Side-chain swaps in a minibinder against a Coemansia cyclin-like protein

The target is a cyclin-like domain-containing protein from Coemansia.

Target sequence: MSTAVVVTPAADAIAGIQPPSLRLLQTAACSVKELLRPGGMVSSNLRSNFAHLMAGSPPALPPIETFVCTVARTLGVSALVVATSLVYVERLSGRLPRSASGRADTPYRIFLAALLLADKYWSDRAVTIKSLVVAAGGLFRHREILAMERALLRVLRFDLSVSPEHIRRFADDLGLDIGAA

Starting binder sequence: MSENAVTEKRAYVKELRRFLEENRDRLSDGEIEEMIADYEEYLRAHPGEFGRLARYFRYEVEVAKEFL

Co-folded model of the target and the binder:
Amino acid sequence: MSTAVVVTPAADAIAGIQPPSLRLLQTAACSVKELLRPGGMVSSNLRSNFAHLMAGSPPALPPIETFVCTVARTLGVSALVVATSLVYVERLSGRLPRSASGRADTPYRIFLAALLLADKYWSDRAVTIKSLVVAAGGLFRHREILAMERALLRVLRFDLSVSPEHIRRFADDLGLDIGAA
Amino acid sequence: MSENAVTEKRAYVKELRRFLEENRDRLSDGEIEEMIADYEEYLRAHPGEFGRLARYFRYEVEVAKEFL
């Protein structure tokens, strides 16, 4: 297989392949980090949907910025996928009460779930849950990631629609490069 | 849309089935039915517009129904 990727892509197709910049990854980490108030109780919406599937002992956590970069790099996800996960986190932020809080590991779980949904939206071959668990350093079991994905879908009310133009404008408004020509 | 899509489907469905098998004791029939209903509502509201995402949601429904 001499050519496993697009040979002569249009500008929009190139944007879907480009790896995420450091600034984009840092923005994603900041977005989930600031989504919930620290040290508080888990948001009742997230907890009530899948509380008994999300139970577990939290491990020692790396810095969220390191975690986001490691996961994205290990999985090889595109800038488009990371930017789409940011859109989902922003939509989630608009649906959470201002007093919403979570556990110390909630931002990590939300990032993984949003990334997984964004990957499924764009990719011909979605990232497997197994590969996501490995990329996350084994910090979360596959059932915990799937439970968070389902919780995220329910809180978002399945509002997942995006277009390449929407993602490009979102990135431009934030001053982020996702590889648009 | 090709033999890659068939291979990808088999791999994804196998992982989903394994997940549900491993967690079946922690899920009620009602929770599984609710999962199916949520996915089917999305699919009904978005016919064909999100081919990749809709494809995965159909896989979710197909596998979840095996456990009822």

All structures and binding effects described here come from computation, not from measurement.

The first variant carries Tyr12Asp in binder helix 1. Versus the reference, meaning the best design so far and for now the starting one, it is predicted to bind about equally well. The tyrosine lies against target Lys120 and hydrogen-bonds to it, whereas the short aspartate only grazes target Thr128. This suggests that the tyrosine brings little net benefit. The reference stays as it is.

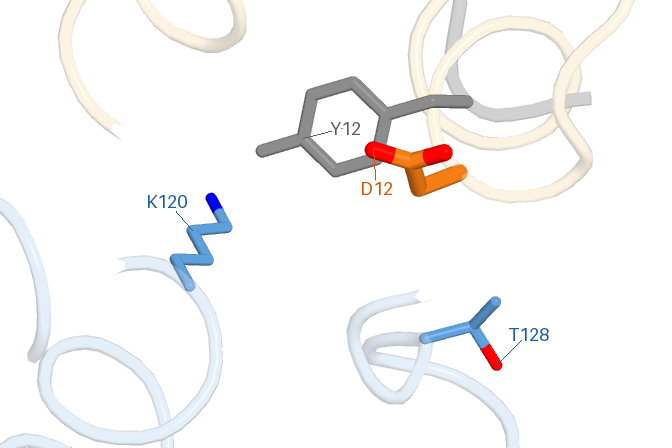
Tyr12Asp near target Lys120 and Thr128, with the old side chain in gray, the new one in orange and target residues in blue. The close-ups each come from a single predicted structure, whose polar contacts are dashed; the text goes by what most predictions agree on, which may be fewer bonds.

If the binder takes Phe57Val in helix 3, it is predicted to bind less strongly. The phenylalanine rests on a hydrophobic patch formed by target Leu153, Phe158 and Leu160. The variant cannot be placed reliably on the target, but valine is plausibly too short to cover that patch, and it is less at home in a helix. Phe57 stays.

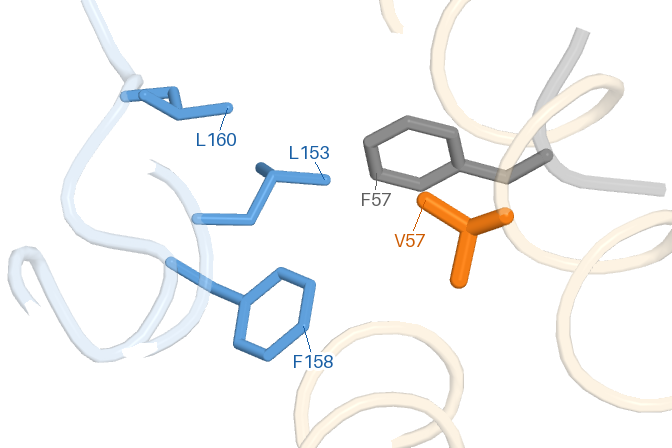
Phe57Val with target Leu153, Phe158 and Leu160.

Introduced into the same helix, Tyr56Met lowers the predicted affinity. The tyrosine sits against target Lys120 and Ala126 and hydrogen-bonds to the target backbone at Asp124 and Ala126. No trustworthy structure emerges for this variant, but methionine has neither a flat ring nor a hydroxyl, so it probably cannot hold this target loop in the same way. The swap is dropped.

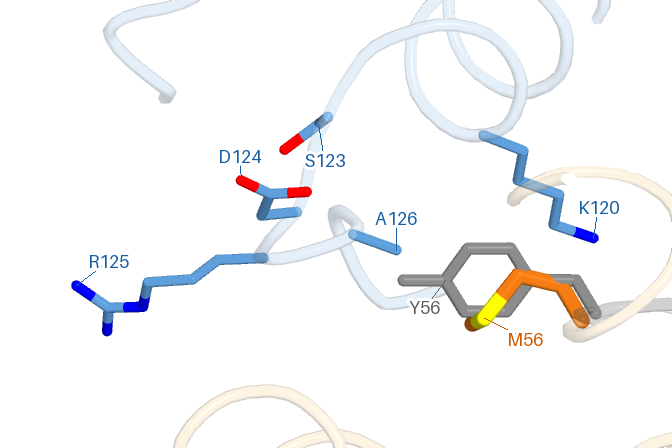
Tyr56Met with target Lys120 and the loop from Ser123 to Ala126.

Arg52Pro, also in helix 3, is expected to improve binding greatly. The arginine lies along target Tyr121, Trp122, Ser123 and Asp124, with a hydrogen bond to the Trp122 backbone and a salt bridge to Asp124. Proline gives up both polar links but still touches Tyr121, Trp122 and Ser123, and binder His46 gains a hydrogen bond to the backbone of target Phe158. Proline often suits the first turn of a helix, and its rigid ring may fit this aromatic stretch without the cost of pinning down a long, flexible side chain. This variant becomes the reference.

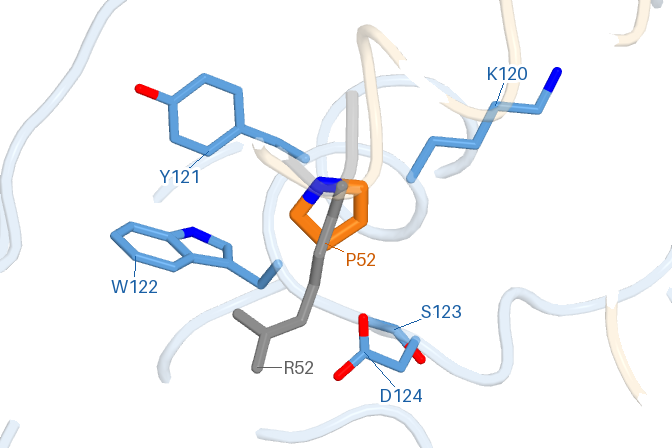
Arg52Pro beside the target stretch from Lys120 to Asp124.

Relative to the new reference, Phe19Trp in helix 1 is predicted to bind about the same. Both rings contact target His142, Arg143 and Leu146, and tryptophan adds a hydrogen bond to His142. Elsewhere, binder Glu31 gains a salt bridge to target Arg143, while binder Glu15 loses its hydrogen bond to the backbone of target Lys130. The gains and the loss may cancel, and Phe19 is retained.

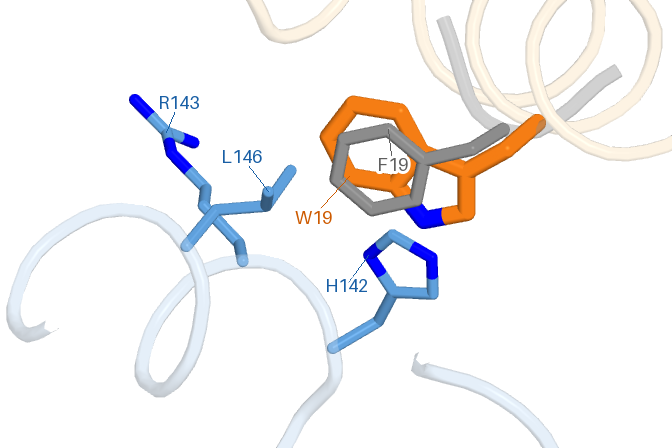
Phe19Trp with target His142, Arg143 and Leu146.

Versus the reference, Asn4Asp near the start of helix 1 binds about equally well in the predictions. The asparagine only brushes target Arg125, and the aspartate forms no lasting contact despite its complementary charge. The hydrogen bond from binder His46 to target Phe158 also disappears, at no evident cost. Position 4 seems too peripheral to matter much, and the swap is left out.

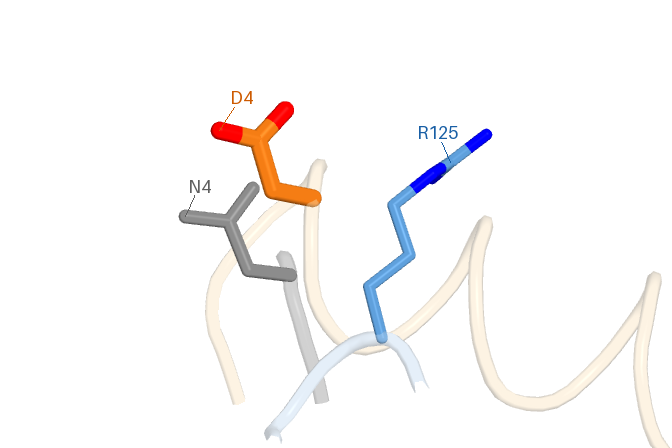
Asn4Asp near target Arg125.

If the binder is given Arg55Lys in helix 3, it is expected to hold the target less strongly. Lysine preserves the salt bridge to target Asp124 and adds a hydrogen bond to that residue's backbone. Farther away, binder Glu34 gains a salt bridge to target Arg154, binder Asp38 stops resting against that arginine, and binder His46 loses its bond to target Phe158. These mixed changes do not clearly explain the decline. Arg55 stays.

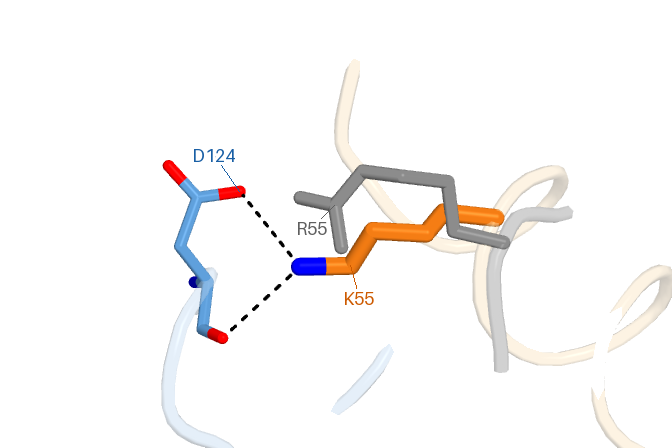
Arg55Lys with target Asp124.

Introduced into helix 1, Glu15Lys leaves the computed affinity about where it was. Both side chains lean on target Thr128, but lysine lacks the glutamate's hydrogen bond to the backbone of target Lys130. Tolerance of a full charge reversal suggests that neither that bond nor the negative charge is essential. The reference is unchanged.

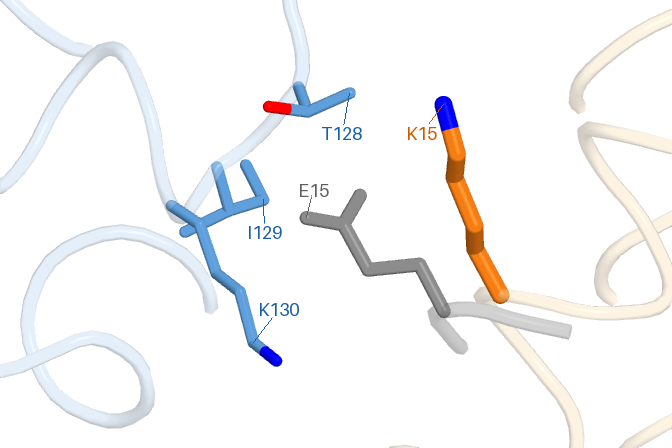
Glu15Lys with target Thr128, Ile129 and Lys130.

Leu53Glu and Glu60Val, made together in helix 3, are expected to weaken binding severely. In the reference, the leucine nestles against target Lys120, Tyr121 and Leu160, with its backbone hydrogen-bonded to that of Lys120, while the glutamate forms a salt bridge to the same lysine. The variant's placement is uncertain. It likely suffers from putting a charge in a greasy spot and removing the lysine's partner, though the two effects cannot be separated. Neither swap is kept.

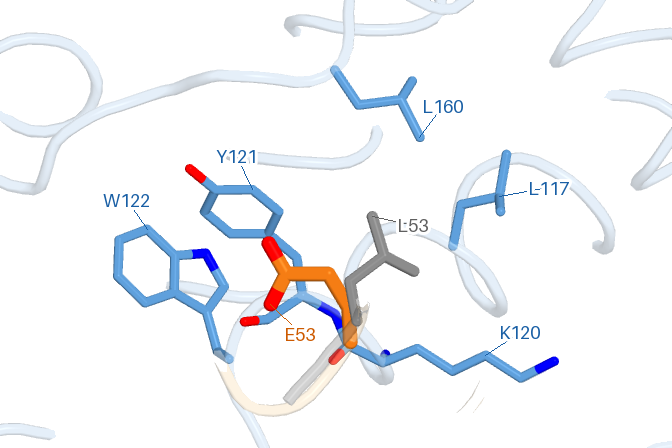
Leu53Glu, with the variant laid onto the earlier design's pose, among target Leu117, Lys120, Tyr121, Trp122 and Leu160.

Relative to the reference, a variant with Tyr39Gln in helix 2 and Pro52His in helix 3 is predicted to bind far worse. The tyrosine hydrogen-bonds to target Glu149 and lies against target Arg150 and Leu153, while glutamine scarcely reaches Leu153. Histidine keeps the proline's contacts and adds hydrogen bonds to target Asp124 and, backbone to backbone, target Tyr121. Other contacts appear too, including a salt bridge from binder Glu34 to target Arg150, but binder Leu53 loses its backbone bond to target Lys120. Losing the tyrosine's ring, the proline's rigidity or both may outweigh the gains. The pair is discarded.

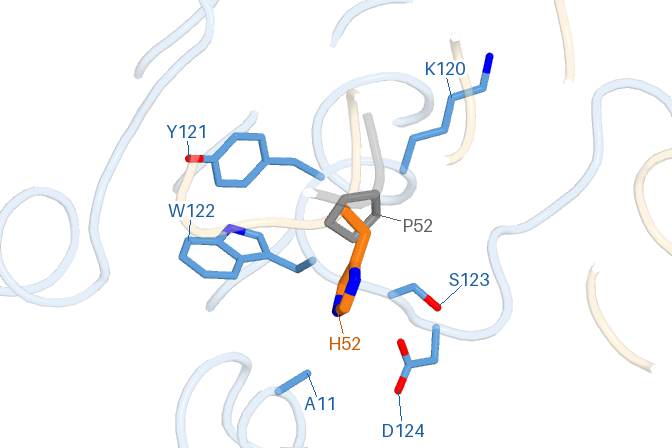
Pro52His with target Ala11 and the stretch from Lys120 to Asp124.

Versus the reference, Met35Gln in helix 2 is modelled as binding worse. Both residues lie against target Arg150, so the contacts alone do not account for the difference. One possibility is that nonpolar methionine suits the hydrocarbon stem of the arginine better than a polar amide does. Met35 stays.

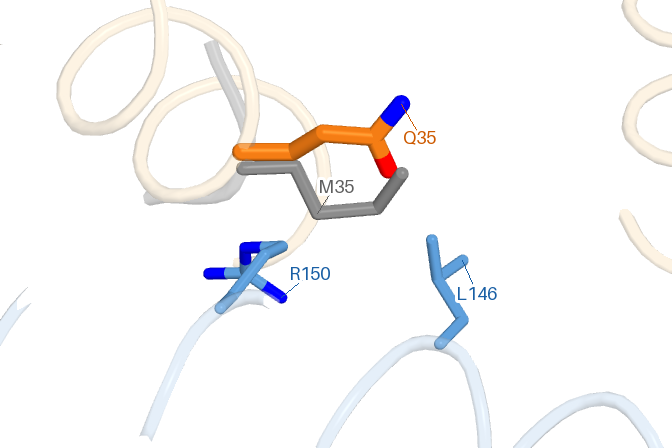
Met35Gln with target Leu146 and Arg150.

If the binder takes both Arg26Ser in helix 1 and His46Asn in the loop after helix 2, it is predicted to bind more strongly. Binder Arg26 presses against target Arg143, bringing like charges together. Serine removes that pairing and hydrogen-bonds to Arg143 through both side chain and backbone. Asparagine keeps the histidine's bond to the backbone of target Phe158, while binder Phe57 loses contact with target Leu117. Relief of charge repulsion is a plausible explanation, but neither swap is tested alone. Both pass into the new reference.

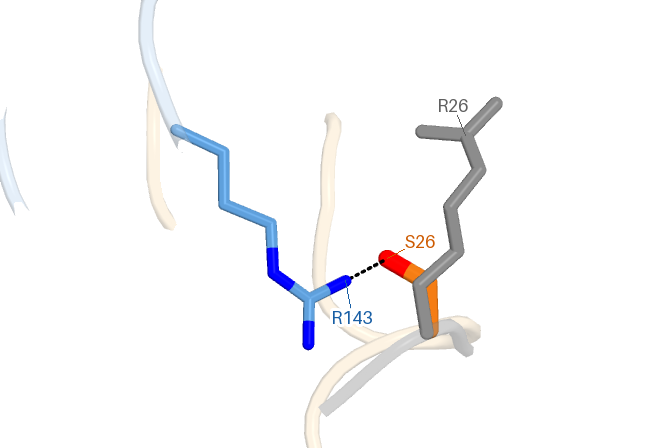
Arg26Ser beside target Arg143.

Introduced together, Glu8Ser in helix 1 and Tyr42Trp in helix 2 sharply reduce the predicted affinity. Serine gives up the glutamate's salt bridge to target Arg125 and finds no stable partner. The tyrosine touches target Phe158 and Leu160, whereas tryptophan keeps only Phe158, adding a hydrogen bond to its backbone. The whole binder shifts: its Asp38, Tyr39 and Phe57 gain contact with target Phe158, while Asp38 loses its salt bridge to target Arg154 and Tyr39 its bond to target Glu149. The bulkier ring, the missing charge or both could be responsible. Neither swap is carried forward.

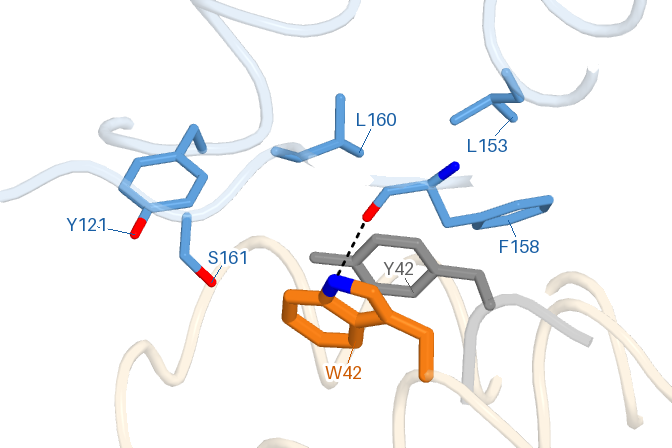
Tyr42Trp with target Tyr121, Leu153, Phe158, Leu160 and Ser161.

Tyr12Pro in helix 1 is expected to improve binding. Proline loses the tyrosine's hydrogen bond to target Lys120 but still rests on that residue, and it also meets target Ala126. Binder Glu15 and Tyr56 gain contact with target Ile129 and Asp124, respectively, while binder Tyr39 lets go of target Glu149 and Leu153, and binder Leu53 of target Leu160. Proline usually strains a helix, but here a compact nonpolar ring may settle against the target loop in a way that neither tyrosine nor aspartate does. This variant becomes the reference.

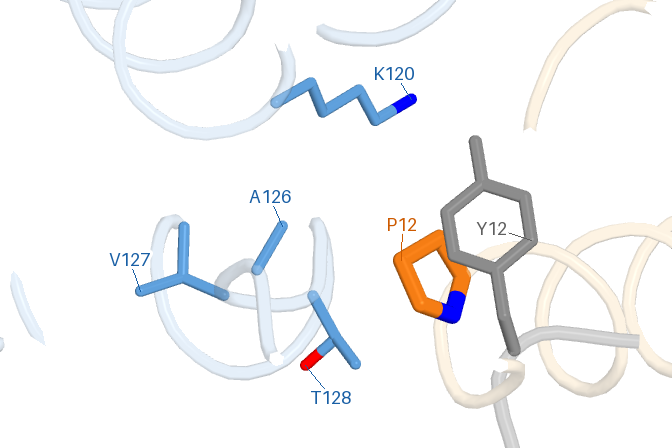
Tyr12Pro, with the old binder laid onto the new pose, near target Lys120, Ala126, Val127 and Thr128.

Relative to that reference, Phe19Tyr in helix 1 is predicted to bind about the same. The ring still lies against target His142, Arg143 and Leu146, and tyrosine adds a hydrogen bond to Arg143. As with tryptophan, the extra bond brings no clear gain, which suggests that the shared ring contact is what counts. Phe19 remains.

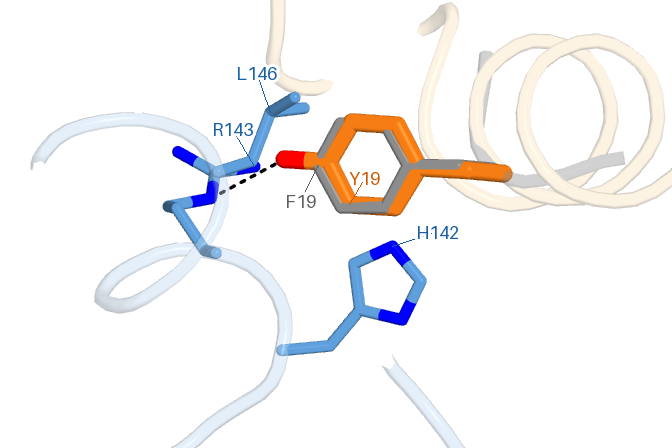
Phe19Tyr with target His142, Arg143 and Leu146.

The best design overall carries Tyr12Pro, Arg26Ser, His46Asn and Arg52Pro, and it is predicted to bind far better than the starting binder, with a confidently modelled interface.

Final binder sequence: MSENAVTEKRAPVKELRRFLEENRDSLSDGEIEEMIADYEEYLRANPGEFGPLARYFRYEVEVAKEFL

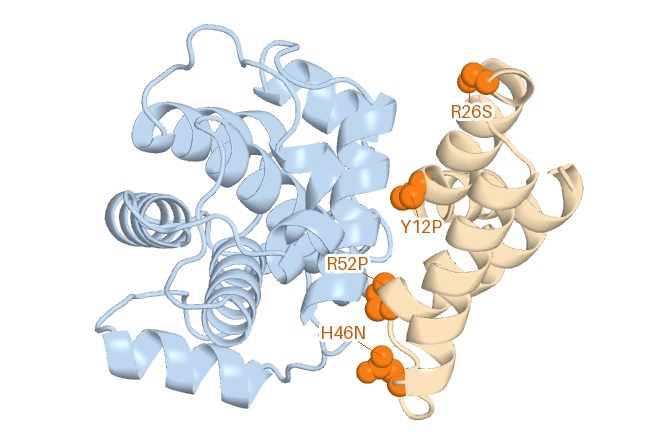
The final complex, with the target in pale blue, the binder in pale orange and the side chains that differ from the start as orange spheres.

Against this target, the predictions favor a binder whose helix 3 fits closely along target Lys120 to Ala126 and the neighboring hydrophobic patch. Single swaps support proline at binder position 52, arginine over lysine at 55, tyrosine at 56 to bond with the target's loop backbone, and a large hydrophobic ring at 57. On the other helices, they favor a compact proline at 12 and a nonpolar methionine at 35, while phenylalanine, tyrosine and tryptophan serve about equally at 19.

Paired swaps give less direct support for leucine at binder position 53, tyrosines at 39 and 42, and glutamates at 8 and 60 facing target Arg125 and Lys120. The same goes for a small, neutral serine at 26 opposite target Arg143, accompanied by asparagine at 46. The predictions argue against trimming the aromatic residues of helix 3, making nonpolar contacts polar or charged, and probably crowding target Arg143 with a positive charge. They also give little reason to pursue extra hydrogen bonds for their own sake, since several variants gain them with no rise in predicted affinity.